# Design review: a nanobody against a Bacteroidota antibiotic biosynthesis monooxygenase

The nanobody covered a surface near the C-terminus of its target, an antibiotic biosynthesis monooxygenase from Bacteroidota. There, helices and an adjoining loop presented a mixture of hydrophobic and charged side chains. All structures and binding effects described here were computed, and none was measured.

Target sequence: MDIFVKTITENMENKYLLHGRLTAKPGHKEVLADILIQASQLVSTAKGCKLYTVSHDKDDANSVYVTEIWENKDDHDNSLKVEGVRELIMKAMPILDGQPTKGQELEILGGTGI

Starting nanobody: DVQLVESGGGLVQAGGSLRVSCAASGRTSSLVVSGWFRQAPGKEREFVAAIDTDSGSAYYADSVKGRFTISRDSAKNTVYLQMNSLKPEDTAVYYCAANKKFSFGSLTDEDEYEYWGQGTQVTVSS

Folding the sequences together gives this model.
């Protein structure tokens, strides 16, 4: 263990936020949301999982939004190896409208409830 | 740390079949997805197919569904793309790619793939 914690200015570890939108083919929004909610349940006890929400905009018929907060990016990346997660992703891919776009990756600078 | 080498490209008549291979070497145990992309003359490189290296589950671009099959031989660290019912529009350089991450955004987005081969030319004549 390095007893010199990184310099005081570099000792803060920012949490990792991922926010993405997935657009389903017409008529498949509810199935897509169900798949993503199952993924949230699989990773709910994974190391570093702080928040995993699945949302929709009521005025958008086909899109589902996922917001995730993790202790760090490595914990998020390791969660993709949790048993069942990749199967859920493969189940969802054919019902997406087009190829999915990369979500927005952010470092959390602070806030409440996290 | 990971090297990918494609082989098996060539000239084939429309309606024919061809199999291309991608041999992986180095620290391959961390790879979770392998994929194929292609770049036709004058076009941007596009996603063709991907496979989960553990389960063998596969996903295909709409333009190749039903004609192309991605598979792997884990003992040889080799991924294959079997291309049937080939059309002149399938003419392209085919690139093998692999990654240590597997998410919605990483499966079909070339910018998310960490490792790439140099490509193999497939030419489909009419």
């Amino acid at each position: 263990m390095d007893i010199f914690v990184k310099t005081i200015t570099e000792n803060m570890e920012n949490k990792y936020l991922l926010h993405g939108r997935l657009t389903a083919k017409p008529g498949h929004k509810e199935v897509l949301a169900d798949i993503l909610i199952q993924a949230s349940q699989l990773v709910s006890t994974a190391k570093g999982c702080k928040l995993y929400t699945v949302s929709h905009d009521k005025d958008d018929a086909n899109s589902v939004y996922v917001t995730e907060i993790w202790e760090n990016k490595d914990d998020h990346d390791n969660s993709l190896k949790v048993e069942g997660v990749r199967e859920l992703i493969m189940k969802a891919m054919p019902i997406l409208d087009g190829q999915p776009t990369k979500g927005q990756e952010l470092e959390i600078l602070g806030g409440t409830g996290i | 740390d990971v090297q990918l080498v494609e082989s098996g490209g060539g000239l084939v008549q429309a309606g024919g079949s061809l199999r291309v291979s991608c041999a992986a070497s180095g620290r391959t145990s961390s790879l979770v997805v392998s994929g194929w992309f292609r770049q036709a003359p004058g076009k941007e490189r596009e996603f063709v197919a991907a496979i989960d290296t553990d389960s063998g589950s596969a996903y295909y671009a709409d333009s190749v569904k039903g004609r192309f099959t991605i598979s792997r031989d884990s003992a040889k660290n080799t991924v294959y793309l079997q291309m049937n019912s080939l059309k002149p529009e399938d003419t392209a350089v085919y690139y093998c790619a692999a990654n240590k991450k597997f998410s919605f955004g990483s499966l079909t987005d070339e910018d998310e793939y960490e490792y790439w081969g140099q490509g193999t030319q497939v030419t489909v004549s009419s």

Residues are numbered sequentially along each chain, not by an antibody scheme. In the starting binder's CDR2, D52 and D54 formed salt bridges with target R86, while S57 and Y59 rested on target M90 and M93, respectively. In CDR3, F102 lay against target R86, I89 and M90, and F104 sat among target L22, L36, I89, A92, M93, L96 and P100. Each variant was made from, and compared with, the best design so far, called the incumbent.

## The helical face from R86 to M93

The first variant combined S to V at position 57 with F to W at position 102, and was predicted to impair binding severely. The original side chains had both touched target M90, and the variant could not be placed with confidence. Added bulk may have crowded the helix, though neither mutation was tested alone.

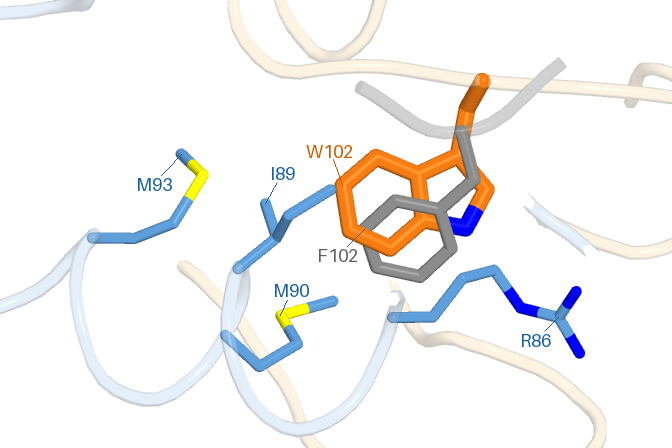
F to W at position 102, with the old side chain in gray, the new one in orange, and target R86, I89, M90 and M93 in blue. Here and below, any dashes link polar atoms that lie close in one sampled model; the text counts only contacts that most of the models share.

With D to S at position 52 and A to L at position 58, both in CDR2, predicted affinity fell sharply. No reliable pose emerged. Serine could not replace the charge that D52 had offered target R86, a plausible cost, but leucine also added bulk where A58 had only grazed target M90.

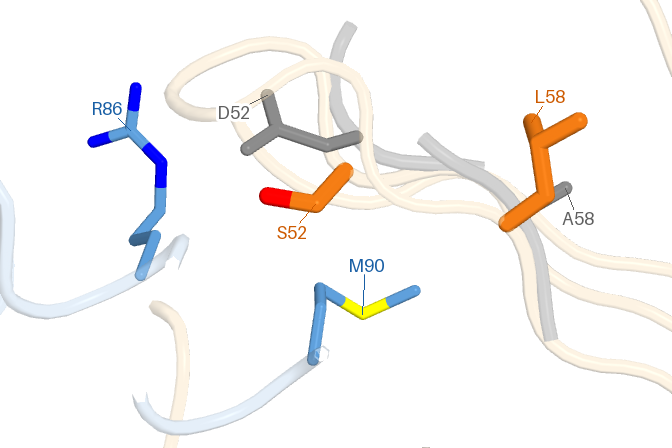
D to S at position 52 and A to L at position 58, overlaid on the earlier pose beside target R86 and M90.

A lone mutation in CDR3, L to H at position 107, was predicted to be strongly deleterious. The leucine had leaned on target M93, and with histidine the binding mode became uncertain. A polar ring was probably a poor partner for methionine. The starting design remained the incumbent.

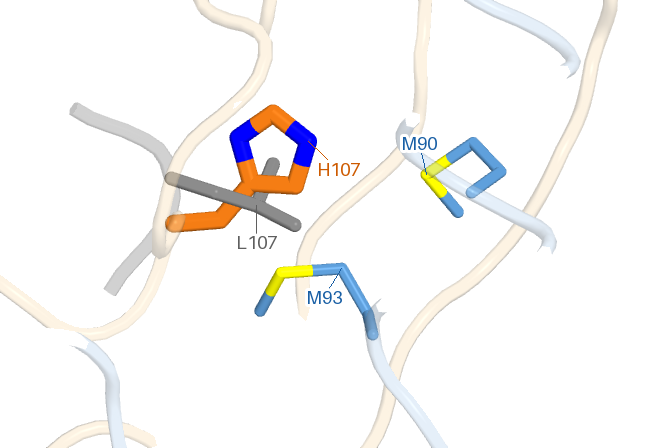
L to H at position 107, overlaid on the earlier pose beside target M90 and M93.

## CDR3 between the helices and the loop

G to T at position 105 was expected to enhance affinity. Glycine had scarcely reached target P100 and T101, whereas threonine settled against target P100, T101 and K102. Filling that space apparently outweighed the loss of binder D54's salt bridge to target R86 and of binder K101's contact with target D77. This variant became the incumbent.

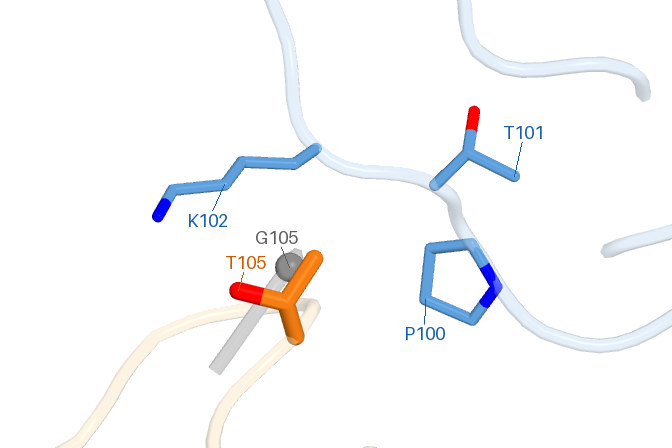
G to T at position 105, with target P100, T101 and K102.

Pairing F to Y at position 102 with S to P at position 103 gave a variant far inferior by the score. Binder F102 had covered target R86, I89 and M90, while S103 had only brushed target L80 and I89. Proline may have distorted CDR3 just ahead of F104, but there was no dependable structure to show it.

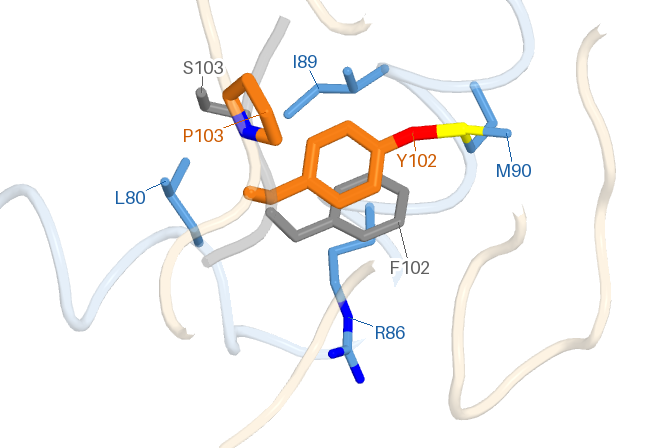
F to Y at position 102 and S to P at position 103, with target L80, R86, I89 and M90.

## CDR1 and CDR2 around R86

Predicted affinity fell with V to I at position 32, in CDR1. Isoleucine kept valine's contact with target R86 and also reached target K81, and binder D54 regained its salt bridge. These contacts did not explain the decline.

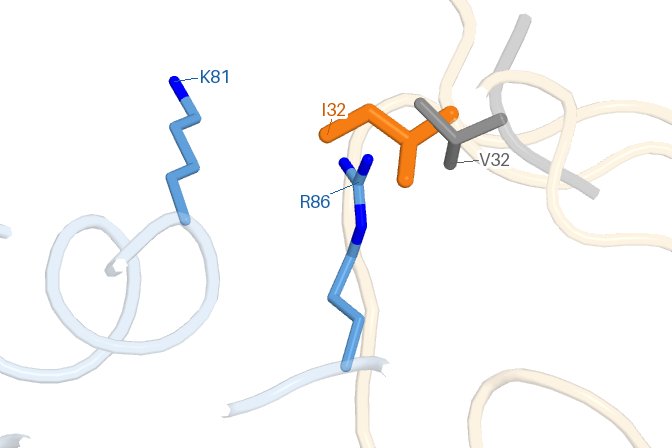
V to I at position 32, with target K81 and R86.

D to Y at position 52, together with Y to T at position 59, was expected to reduce affinity greatly. The mutations removed the acid paired with target R86 and the ring lying over target M93 and P94, leaving no convincing pose. Either loss could have been responsible.

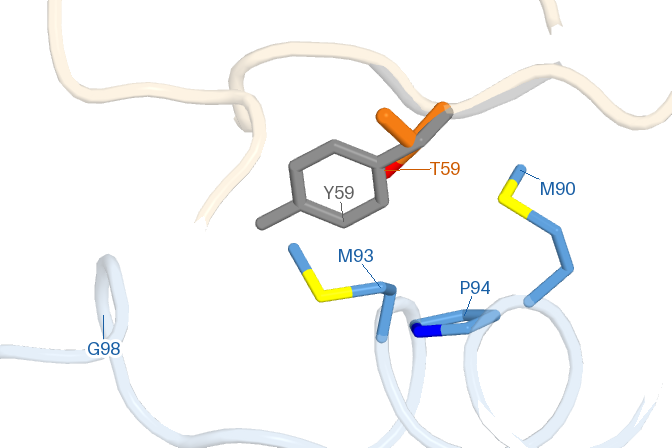
Y to T at position 59, overlaid on the earlier pose beside target M90, M93, P94 and G98.

## The loop from P100 to K102

V to I at position 32 returned alongside T to A at position 105, and the pair was predicted to be neutral. I32 touched target R86, as valine had, while A105 retained target T101 and K102 but lost P100. Elsewhere, binder D54 bridged to target R86, binder S55 met target E87, and binder T108 traded packing for a hydrogen bond to target Q99. Binder K101 also moved away from target K73. These shifts may have offset the cost of isoleucine, but the incumbent stayed.

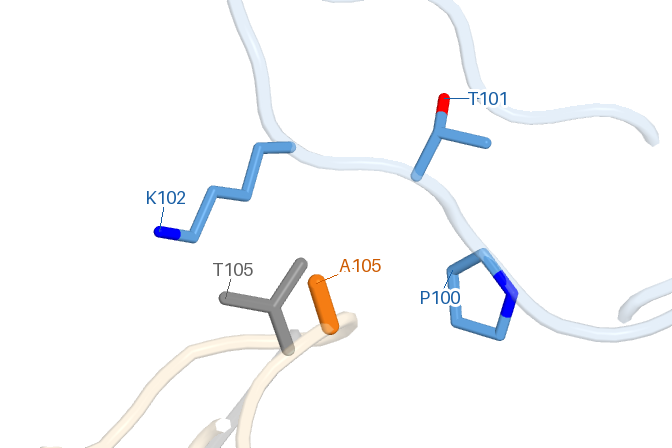
T to A at position 105, with target P100, T101 and K102.

T to L at position 53 with T to S at position 105 left predicted affinity about the same, and neither was kept. Binder position 53 went from a marginal touch on target R86 to no stable contact, and D54 again bridged to that arginine. Serine, like alanine, reached target T101 and K102 without P100, suggesting that several small side chains could serve here.

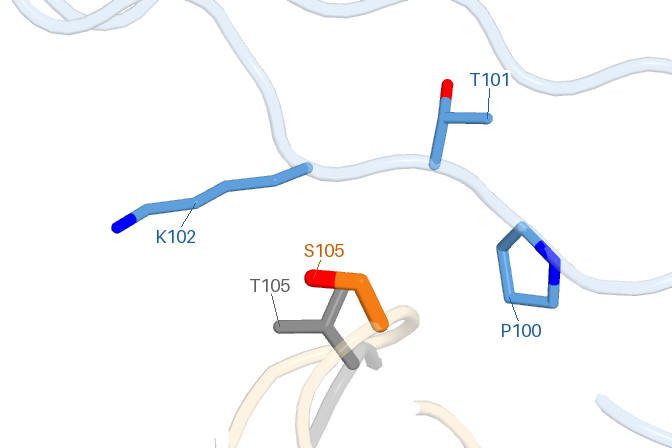
T to S at position 105, with target P100, T101 and K102.

## The flanks of the hydrophobic patch

D to Q at position 54 and Y to E at position 59 were together predicted to impair binding. Glutamine lay against target R86 and hydrogen-bonded to it, where aspartate had made little contact. Glutamate kept target M93 but lost P94. Placing a charge on that nonpolar surface may have cost more than the hydrogen bond returned.

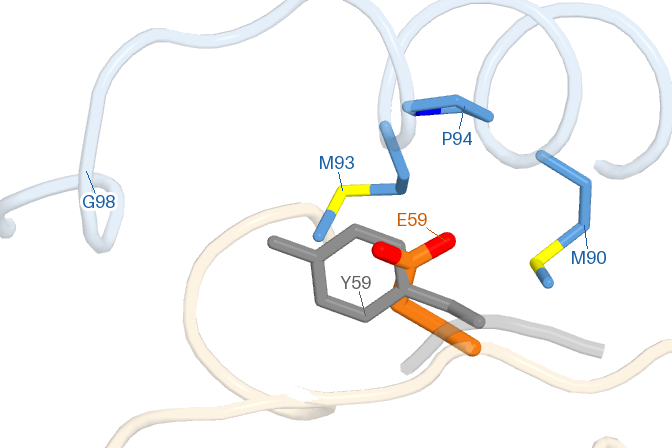
Y to E at position 59, with target M90, M93, P94 and G98.

The variant with K to I at position 101 and T to V at position 108 was superior by the score. Isoleucine only skimmed target L80, but it removed a positive charge that had sat close to target K73. Valine kept threonine's contact with target Q99 and added P100. Reduced repulsion and better nonpolar packing were both plausible causes, and both mutations passed into the incumbent.

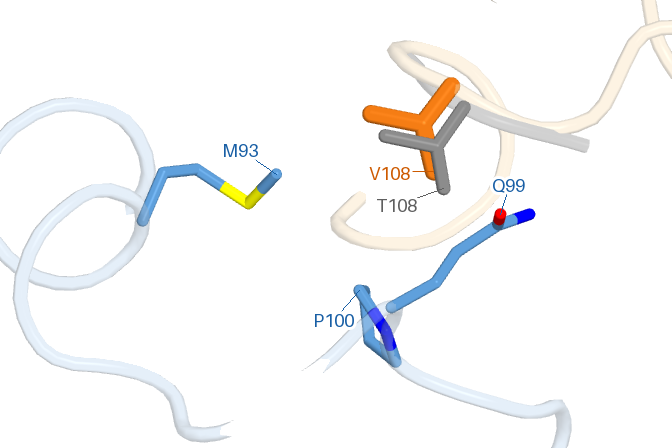
T to V at position 108, with target M93, Q99 and P100.

## The helical surface from K81 to P94

Y to N at position 59 with F to Y at position 102 was predicted to be neutral and was not adopted. Asparagine held target M93 but not P94, and tyrosine preserved the contacts with target R86, I89 and M90. Binder F104 lost target L96 and P100, while binder D54, I101 and S103 picked up target R86, D77 and L80, respectively. Tyrosine's acceptability here cast suspicion on the proline that had accompanied it earlier.

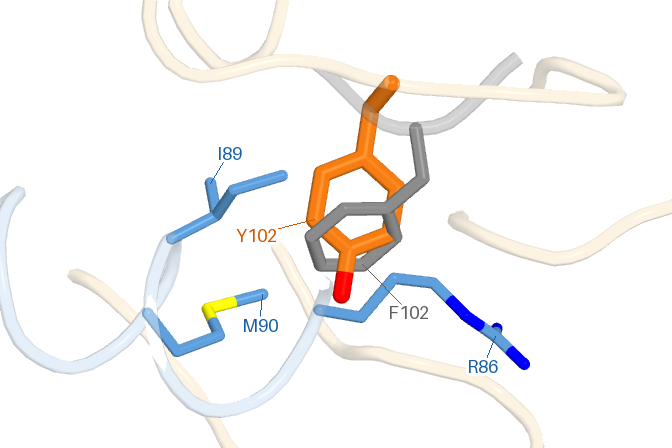
F to Y at position 102, with target R86, I89 and M90.

With V to E at position 32 and F to L at position 102, predicted affinity rose. Where valine had simply touched target R86, glutamate added salt bridges to target K81 and R86. Leucine kept phenylalanine's partners, and binder I101 now nestled against target D77 and L80. Charge complementarity was an attractive explanation, although leucine's share could not be separated. The pair was carried forward.

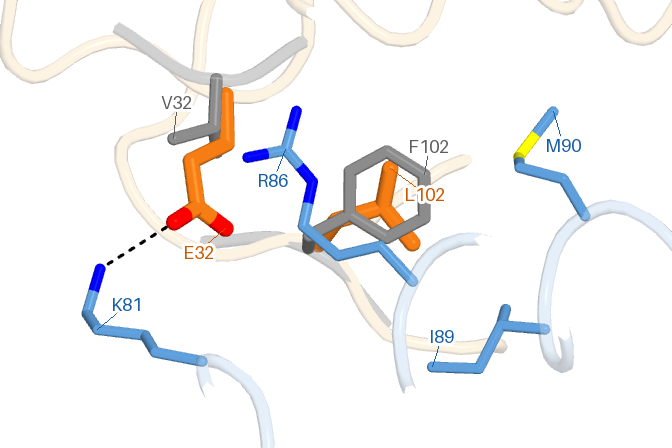
V to E at position 32 and F to L at position 102, with target K81, R86, I89 and M90.

E to Y at position 32, combined with Y to M at position 59, was predicted to be highly deleterious. The variant gave up the acid facing target K81 and R86 and the ring on target M93, and it found no well-defined placement. Losing the salt bridges may have mattered more, since the tyrosine at binder position 59 had once been replaced without net harm.

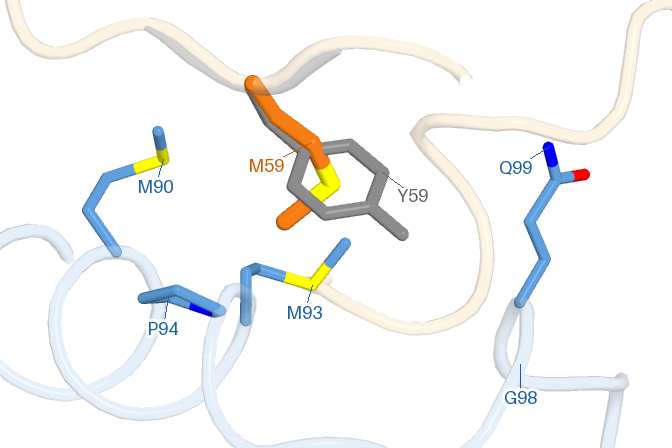
Y to M at position 59, overlaid on the earlier pose beside target M90, M93, P94, G98 and Q99.

## CDR3 along Q99 to K102

On its own, V to Q at position 108 was expected to reduce affinity steeply. Valine had fitted against target Q99 and P100, whereas the glutamine variant yielded no trustworthy complex. A longer, polar side chain probably did not suit this close approach to the loop.

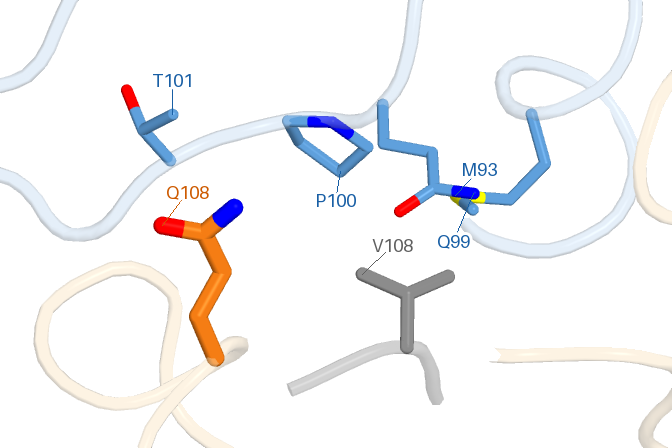
V to Q at position 108, overlaid on the earlier pose beside target M93, Q99, P100 and T101.

D to N at position 52 plus T to P at position 105 was far inferior by the score, with the pose left unresolved. Asparagine neutralized a side chain that had bridged to target R86 and touched M90. Proline constrained the backbone where threonine had met target P100 and T101. Either could have disrupted the fit.

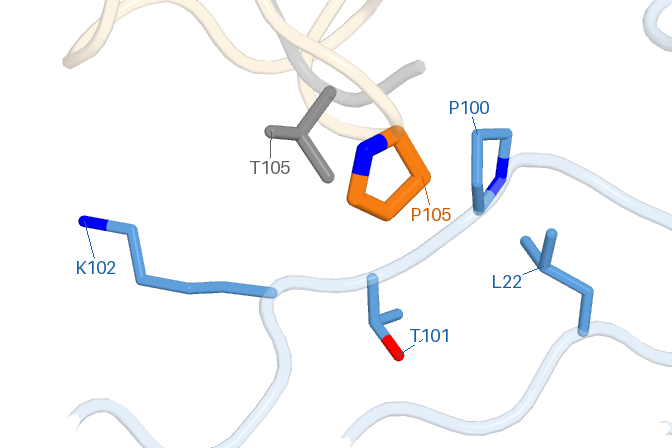
T to P at position 105, overlaid on the earlier pose beside target L22, P100, T101 and K102.

E to D at position 112 was predicted to impair binding severely. The shorter acid formed a salt bridge with target K102, which glutamate had hardly touched in the incumbent, while binder T105 lost target P100. The new pairing may have tugged CDR3 out of place, but the contacts did not account for so large a drop.

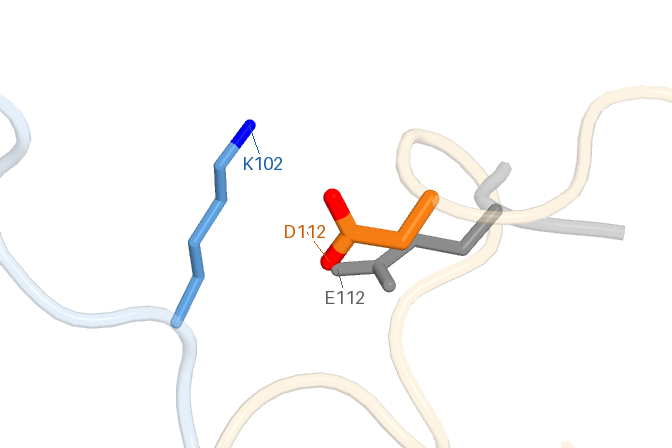
E to D at position 112, with target K102.

Two reversions, T to G at position 105 and V to T at position 108, made predicted affinity fall sharply. Glycine kept only faint contact with target T101 and K102, threonine retained only target Q99, and neither reached P100 any longer. Binder L102 also lost target R86. The result was consistent with a need for close packing along the target's loop.

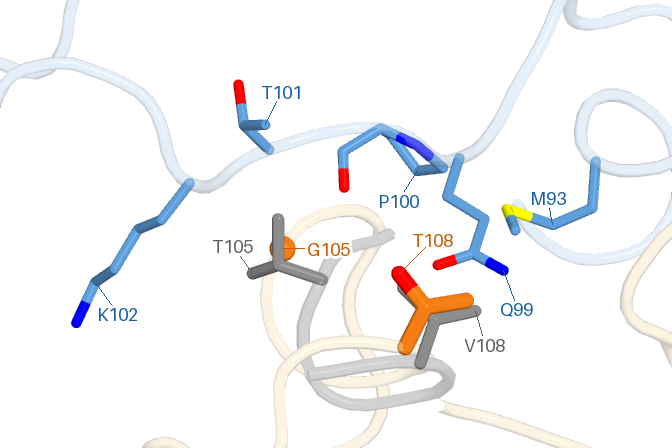
T to G at position 105 and V to T at position 108, with target M93, Q99, P100, T101 and K102.

## The edge at D77 and L80

T to L at position 53 with I to V at position 101 was predicted to be deleterious. Both residues at binder position 53 merely grazed target R86. Isoleucine had rested on target D77 and L80, while the shorter valine only just reached L80. That loss seemed the likelier cause, as L53 had earlier appeared in a neutral variant.

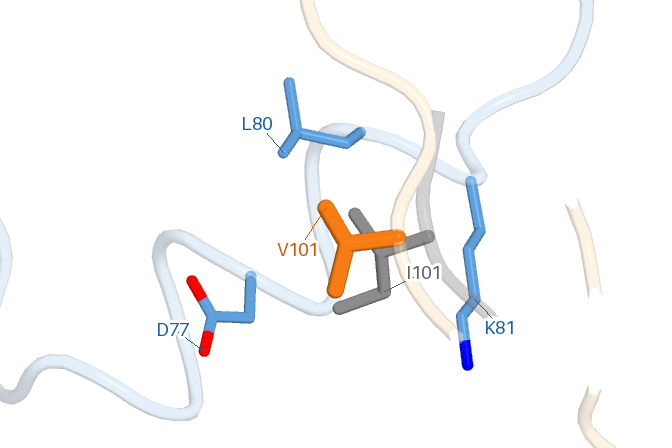
I to V at position 101, with target D77, L80 and K81.

## The whole interface

The best design carried V to E at position 32, K to I at position 101, F to L at position 102, G to T at position 105 and T to V at position 108. It was far superior to the start by the score, and its interface was predicted with confidence.

Final nanobody: DVQLVESGGGLVQAGGSLRVSCAASGRTSSLEVSGWFRQAPGKEREFVAAIDTDSGSAYYADSVKGRFTISRDSAKNTVYLQMNSLKPEDTAVYYCAANKILSFTSLVDEDEYEYWGQGTQVTVSS

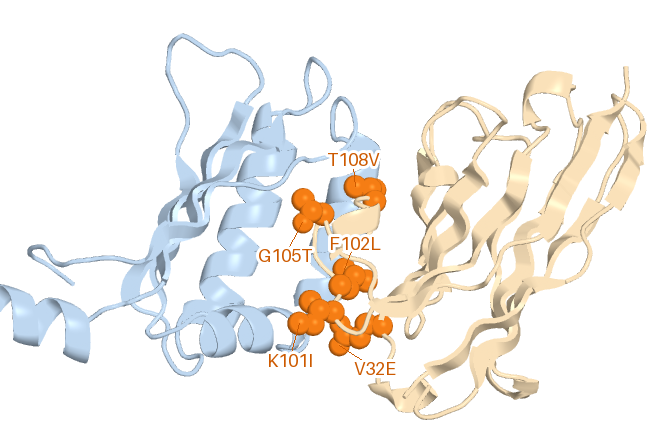
The whole final complex, with the target in pale blue, the binder in pale orange and the side chains that differ from the start as orange spheres.

The predictions favored a hydrophobic CDR3 core with acids alongside. Binder F104, never mutated, occupied the target's nonpolar pocket, while binder L102 and L107 covered the helix from target R86 to M93. Binder E32 and D52 paired with target R86, and E32 also reached target K81. Every variant that removed either acid fared far worse, though each carried a second mutation.

Along the target's Q99 to K102 loop, the predictions favored a small side chain such as threonine at binder position 105 and a compact, nonpolar valine at 108. Against target D77 and L80, the preferred designs had isoleucine at binder position 101 rather than lysine or valine.

The clearest mutations to avoid, each tested alone, were those to histidine at 107, glutamine at 108, aspartate at 112 and, less severely, isoleucine at 32. Glycine at 105 was also disfavored, and proline at 103 or 105 remained suspect. An added contact, even a salt bridge, was not by itself a sign of higher predicted affinity.